# Fitting a nanobody to the NHR domain of Neuralized-like protein 4

This site on the NHR domain of human Neuralized-like protein 4 posed a problem of mixed chemistry. Its strands and loops placed leucine, valine and phenylalanine among many polar and charged side chains. A binder had to cover the nonpolar groups while leaving their polar neighbors either in water or paired with suitable partners.

Target sequence: TLEFLENHGKNILLSNGNRTATRVASYNQGIVVINQPLVPQLLVQVRIDFLNRQWTSSLVLGVITCAPERLNFPASACALKRAAWLLRGRGVFHNGLKICEKFGPNLDTCPEGTILGLRLDSSGGLHLHVNGVDQGVAVPDVPQPCHALVDLYGQCEQVTIVNP

Starting nanobody sequence: QLQLVETGGGLVKPGGSLRLSCVVSGFTSSIQASAWVRQAPGKELEWVSSIKEDSGSTYYEDSVKGRFTISTDNAKNTLYLQMSSLKPEDTAVYYCARLIEESDYRPRLHWGQGTQVTVSS

Co-folded model of the target and the binder:
Amino acid sequence: TLEFLENHGKNILLSNGNRTATRVASYNQGIVVINQPLVPQLLVQVRIDFLNRQWTSSLVLGVITCAPERLNFPASACALKRAAWLLRGRGVFHNGLKICEKFGPNLDTCPEGTILGLRLDSSGGLHLHVNGVDQGVAVPDVPQPCHALVDLYGQCEQVTIVNP
Amino acid sequence: QLQLVETGGGLVKPGGSLRLSCVVSGFTSSIQASAWVRQAPGKELEWVSSIKEDSGSTYYEDSVKGRFTISTDNAKNTLYLQMSSLKPEDTAVYYCARLIEESDYRPRLHWGQGTQVTVSS
Repeated sequence: TLEFLENHGKNILLSNGNRTATRVASYNQGIVVINQPLVPQLLVQVRIDFLNRQWTSSLVLGVITCAPERLNFPASACALKRAAWLLRGRGVFHNGLKICEKFGPNLDTCPEGTILGLRLDSSGGLHLHVNGVDQGVAVPDVPQPCHALVDLYGQCEQVTIVNP
Repeated sequence: QLQLVETGGGLVKPGGSLRLSCVVSGFTSSIQASAWVRQAPGKELEWVSSIKEDSGSTYYEDSVKGRFTISTDNAKNTLYLQMSSLKPEDTAVYYCARLIEESDYRPRLHWGQGTQVTVSS
């Protein structure tokens, strides 16, 4: 069963059998990681449950390739300088460097109720899904094993893992 | 309607102790998790401690570990924060935050009004 790992950002409160993550303070310290590595037949989906529009930026999605159980998370995912591929706003980032200016929709404008999905294809390409619709390959060749990551940043105060 | 009320704040000298309480009133369903969050003058909200209601697991911010204890009395829907060895930097308004499952089975975060803790000579 998909759950968020107990190792997470310090401002996160896990609930609902570790399937719901809520940020209870500030705008950061909200990184969560899915407990199972991505494999081609696995679609990891989260629903945006609550947003606070006082912030301009919102959640970050992505993957990490280092072992997540002992990782010391930084205050935000964009500070990850190793083993990370992230989707933020409209950009794609690798280890803190922007590698694509525009991919898919702007994550900063996704409303509550949006279901965001990540999966690997058979070639190691990382796909973003938005409300069930494949947006294509965000990152063409992600090393495996990797784990899906969500950073409840800024606007994003709660997400829940949902089944496809 | 559902309300969260914090009590137990006040003025205390360094090294002293206080016990904060947060009582839920009104009709409630399952409380899934709870936290204490504080705001010092001129600072942002800072997470202090949390407890998962189903497992009893507790978590603490580094600066309070060993000095503060979070607990619940589920029979009374009350959340506590026992604070000892208080320091001037603990001065803040302390808020109770609780995740309470609502009719759509999604937990919603509810906040109290806050209680002032002042640690001063």

All structures and mutation effects were computed by prediction, not measured. Residues are numbered sequentially along each chain, without an antibody numbering scheme. Each mutant was compared with its parent, the best design up to that point.

## CDR1 and the target backbone

The first mutation was Q32Y, in CDR1, where the binder's glutamine formed a hydrogen bond to the backbone of target N16. The mutant ranked far lower, and the starting design remained the parent. No reliable complex was predicted, so new contacts could not be assessed. A rigid, bulky tyrosine may have been unable to reproduce the glutamine's hydrogen bond in the space available.

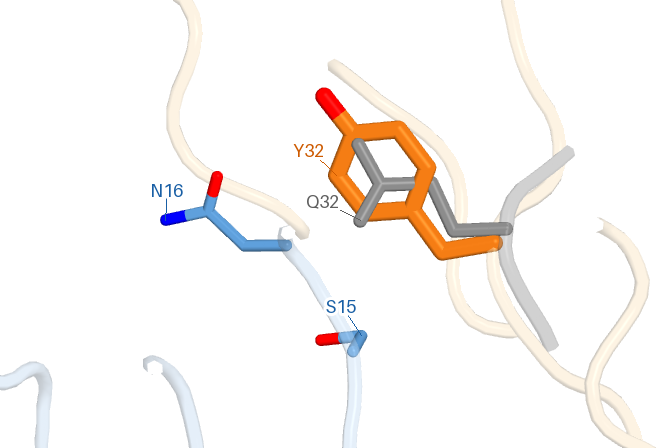
Q32Y is shown near target S15 and N16, with the old side chain gray, the new one orange and target residues blue. Dashes in these pictures mark polar contacts in a single prediction; the text counts only contacts that most of the models share.

## CDR3 along the strands

P107L changed a CDR3 proline whose backbone was hydrogen-bonded to target Q158. It was predicted to be beneficial, and this mutant became the parent. The leucine kept that bond and added packing against target T20. Elsewhere, binder L99 loosened from target L13 and T22, and binder R106 no longer lay close to the like-charged target R47. Either the added packing or the reduced repulsion could have contributed.

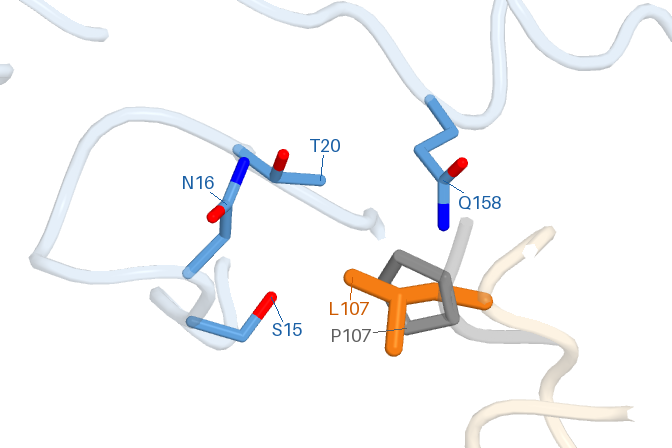
P107L is shown with target S15, N16, T20 and Q158.

Farther along CDR3, L109R replaced a leucine that rested against target V24. Predicted binding was far weaker, and the mutation was discarded. The nanobody could no longer be placed with confidence. A likely cause was the cost of drawing a charged group out of water to face a valine, which offers nothing to compensate.

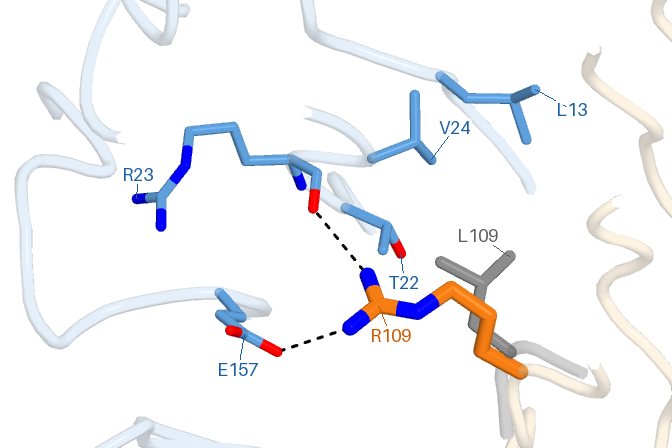
L109R is shown with target L13, T22, R23, V24 and E157.

## Charged residues in CDR2 and CDR3

In CDR2, K52R exchanged a lysine that made a salt bridge with target E6 and a hydrogen bond to target N18. The change was predicted to be neutral and was not retained. Arginine preserved both interactions, suggesting that either positive side chain could serve. Binder L99 and L107 gained packing, while hydrogen bonds from binder E44 to target S26 and from binder Y59 to target E6 disappeared.

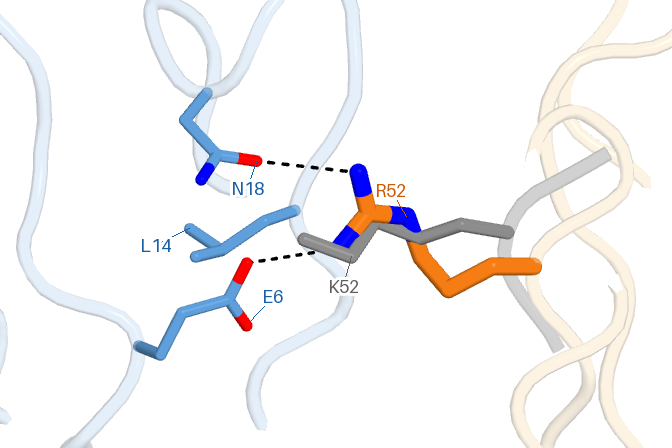
K52R is shown with target E6, L14 and N18.

R106D reversed the charge of a CDR3 arginine that, in this parent, lay against target F50 and hydrogen-bonded to the backbone of target D49. It was computed to be strongly unfavorable, so the arginine stayed. Aspartate found no lasting contact, and binder R108 also left target F50, although binder L45 and L99 gained packing elsewhere. The short side chain probably could not cover the aromatic ring, and its charge may have been repelled by target D49.

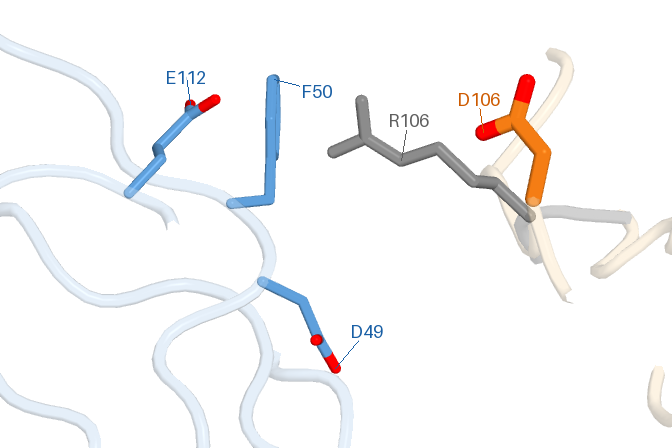
R106D is shown with target D49, F50 and E112.

## Side-chain shape in CDR2 and CDR3

Y59I+L99T+L107I altered both loops. Binder Y59 had hydrogen-bonded to target E6, while binder L99 had only grazed target L13, S15, T22 and Q158. Binder L107 had contacted target T20 and made the backbone bond to target Q158. The combination ranked higher and became the parent.

Binder I107 kept those contacts and also reached target N16, whereas binder I59 and T99 made only glancing contacts. New packing appeared between binder Q32 and target S15, binder A35 and target L13, and binder L109 and target T22, although binder R106 lost its packing with target F50. The nanobody may have settled more closely onto the strands, but no single mutation could be credited.

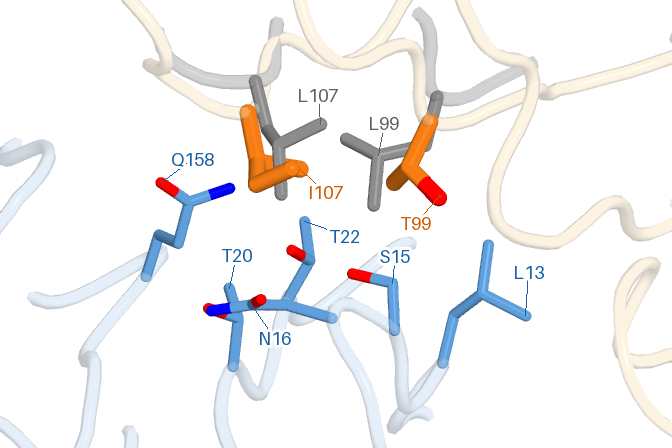
L107I and L99T are shown with target L13, S15, N16, T20, T22 and Q158.

I59Q then replaced the CDR2 isoleucine, which only brushed target H8. Predicted binding was stronger, and the mutation was carried forward. Glutamine made just marginal contact with target E6 and H8, so the contacts did not explain the gain. An amide may simply have suited these polar surroundings better than a hydrocarbon.

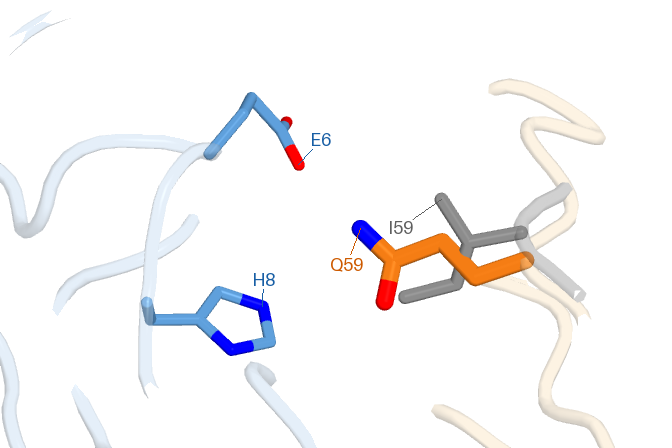
I59Q is shown with target E6 and H8.

## Contacts across the three CDRs

Q32L+K52A+L109M changed one residue in each CDR. Binder Q32 had touched target S15 and bonded to the backbone of target N16. Binder K52 had paired with target E6 and N18, and binder L109 had covered target T22 and V24. The mutant was predicted to be highly deleterious and was dropped. It gave no dependable pose. Leucine and alanine cannot make the side-chain hydrogen bonds they replaced, which was a plausible cause, though an effect of the methionine could not be excluded.

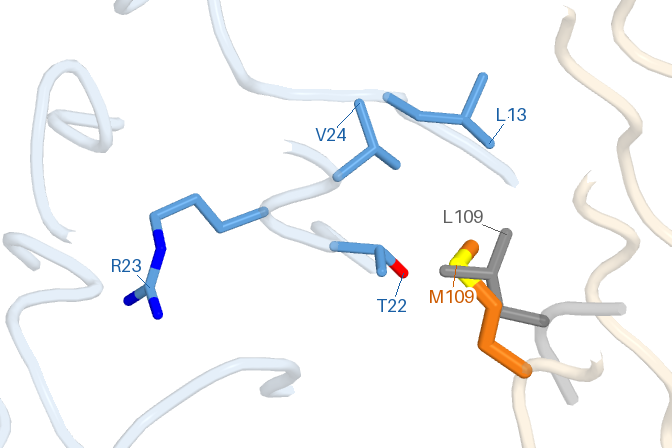
L109M is shown with target L13, T22, R23 and V24.

K52R was tried again in the current parent, where the lysine still engaged target E6 and N18. It ranked about level with the parent, and lysine was kept. Arginine again held both partners. Binder E61 gained a salt bridge with target K10 and binder R108 met target F50, while binder E44 lost its bond to target S26. The two basic residues thus appeared interchangeable in both backgrounds.

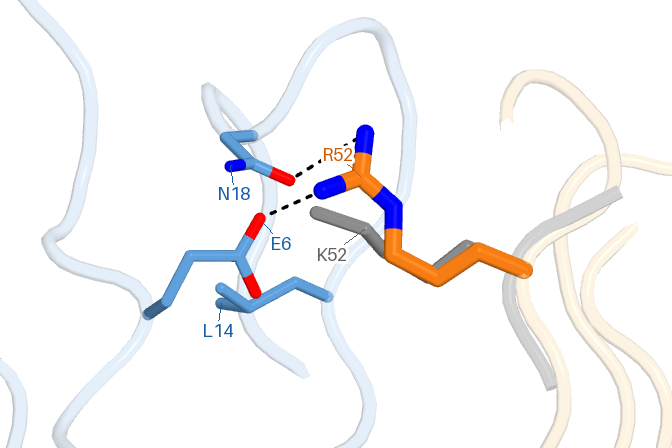
K52R is shown in this parent with target E6, L14 and N18.

## Around target L13 and F50

A33S added a hydroxyl to a CDR1 alanine that sat against target L13. Predicted binding was essentially unchanged, and the parent stood. Serine kept the packing and added a hydrogen bond to the backbone of target L14. Binder E61 paired with target K10, but binder E44 and W111 lost their respective contacts with target S26 and V24. The new hydrogen bond may have only repaid the cost of removing water from the hydroxyl.

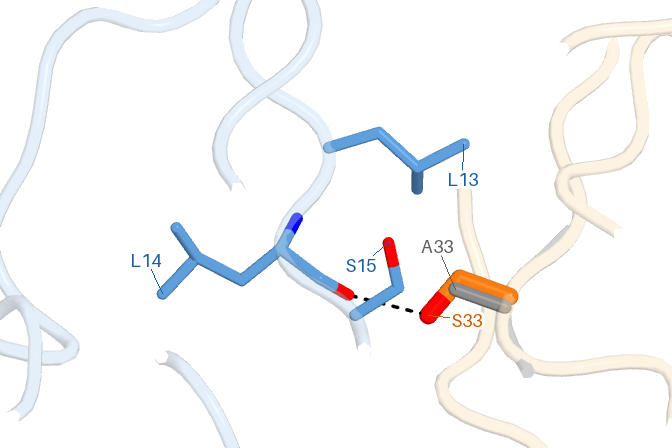
A33S is shown with target L13, L14 and S15.

R106N put a neutral amide in place of the CDR3 arginine, which in this parent again lay on target F50. The mutation was computed to be unfavorable and was rejected. Asparagine made no persistent contact, although binder R108 now reached target F50. Binder E61 also gained its salt bridge, and binder E44 lost its hydrogen bond. Since both aspartate and asparagine ranked below arginine, negative charge was unlikely to be the whole explanation. Arginine's reach, its positive charge or both probably mattered.

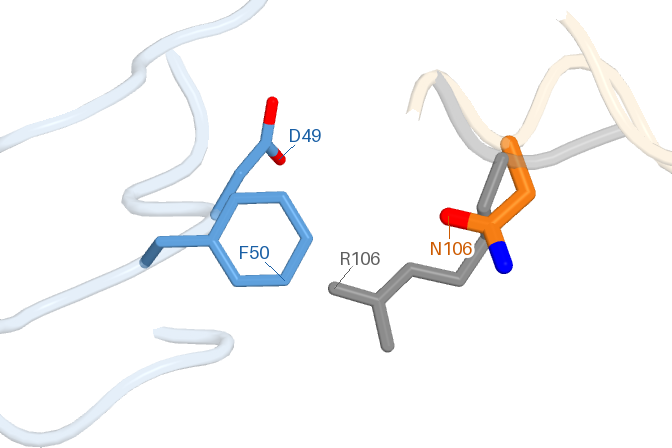
R106N is shown with target D49 and F50.

A35I enlarged another CDR1 alanine in contact with target L13. This mutant ranked far lower, so alanine remained. No trustworthy binding pose emerged. Although isoleucine and leucine are chemically compatible, there was probably too little room here for a larger, branched side chain.

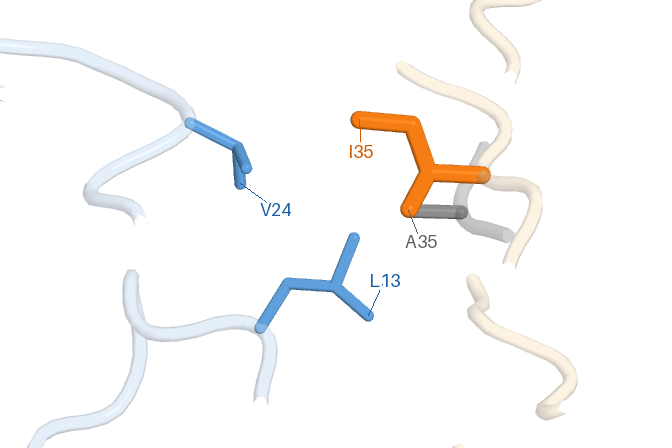
A35I is shown with target L13 and V24.

A33V enlarged the nearby alanine, which also touched target L13. It was predicted to be neutral and was not adopted. Valine contacted both target L13 and S15, and binder K52 gained a hydrogen bond to the backbone of target L14. However, the binder's framework residues W47 and W111 lost their respective packing with target K10 and V24. Gains in the loops may have been offset by these framework losses.

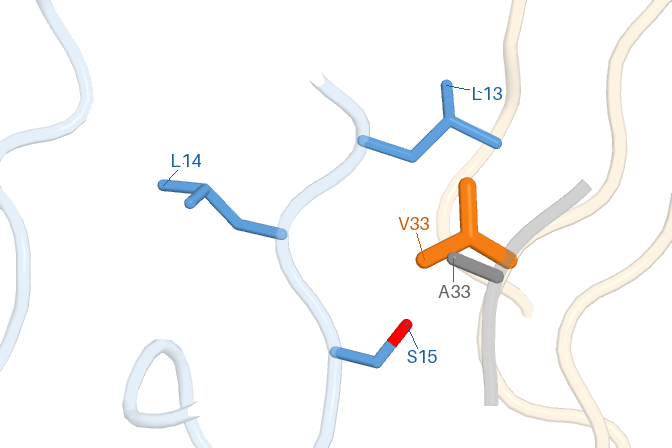
A33V is shown with target L13, L14 and S15.

## CDR1 and its neighboring loops

S29F+A33D+I107L combined two CDR1 mutations with a return to leucine in CDR3. Binder S29 had no stable target contact, binder A33 touched target L13, and binder I107 contacted target N16, T20 and Q158. Predicted binding was far weaker, and the parent was retained. The pose was too uncertain to interpret. Placing aspartate against target L13 was a reasonable suspect, since uncharged serine and valine had been tolerated there, but the three effects were not separated.

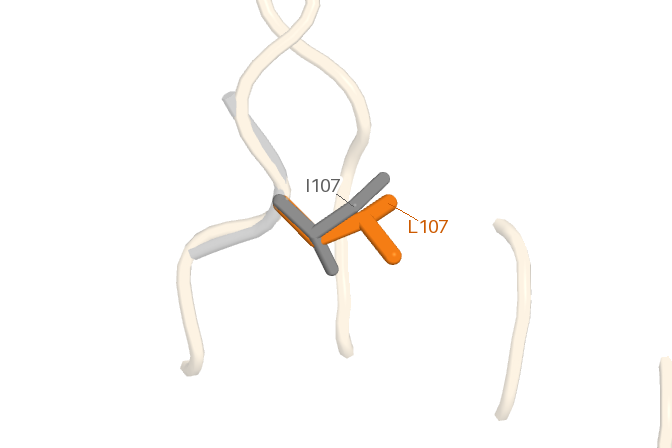
I107L is shown with the parent overlaid on the mutant's pose, with no target residue near enough to be drawn.

Q32H+S50L+K52T spanned CDR1 and CDR2. Binder Q32 had engaged target S15 and N16, binder S50 had skimmed target L13, and binder K52 had bonded to target E6 and N18. The combination was computed to be strongly unfavorable and was set aside. No convincing complex was predicted. Loss of the salt bridge, altered hydrogen-bond geometry and crowding by leucine were all possible causes.

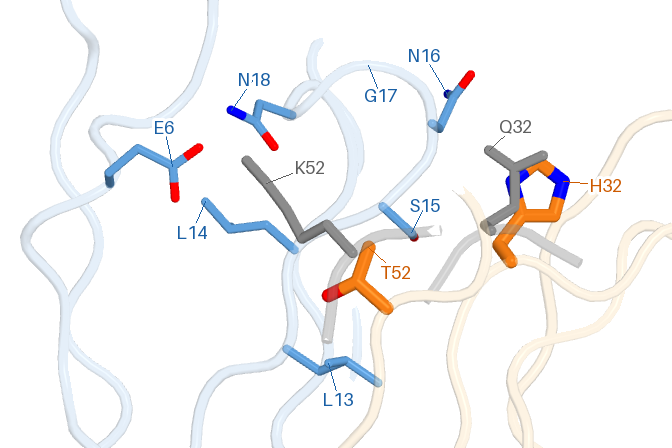
Q32H and K52T are shown with target E6 and the stretch from L13 to N18.

## The whole interface

The best design was the I59Q mutant, which carried Y59Q+L99T+P107I relative to the start. It ranked far higher than the starting nanobody, and its interface was predicted with confidence.

Final sequence: QLQLVETGGGLVKPGGSLRLSCVVSGFTSSIQASAWVRQAPGKELEWVSSIKEDSGSTQYEDSVKGRFTISTDNAKNTLYLQMSSLKPEDTAVYYCARTIEESDYRIRLHWGQGTQVTVSS

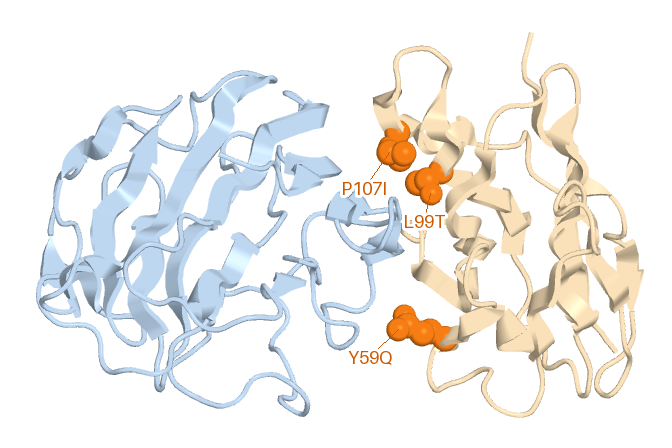
The final complex is shown with the target pale blue, the binder pale orange and the side chains that differ from the start as orange spheres.

The predictions favored nonpolar packing from CDR3, with binder I107 against target N16 and T20, its backbone bonded to target Q158, and binder L109 over target T22 and V24. The binder's framework extended this surface, with V37 and W111 on target V24, W47 on target K10 and E44 bonded to target S26, though these positions were never varied. Opposite target L13, small uncharged residues were favored: alanine at binder position 35, and alanine, serine or valine at 33.

Around that center, the predictions favored long polar side chains on the binder. These were glutamine at 32 for the backbone of target N16, lysine or arginine at 52 for target E6 and N18, arginine at 106 for target F50, and glutamine over isoleucine at 59. They argued against tyrosine at 32, a bulky residue at 35, a short polar or acidic residue at 106 and arginine at 109. Aspartate at 33 and loss of the positive charge at 52 also looked best avoided, although that evidence came only from combined mutations.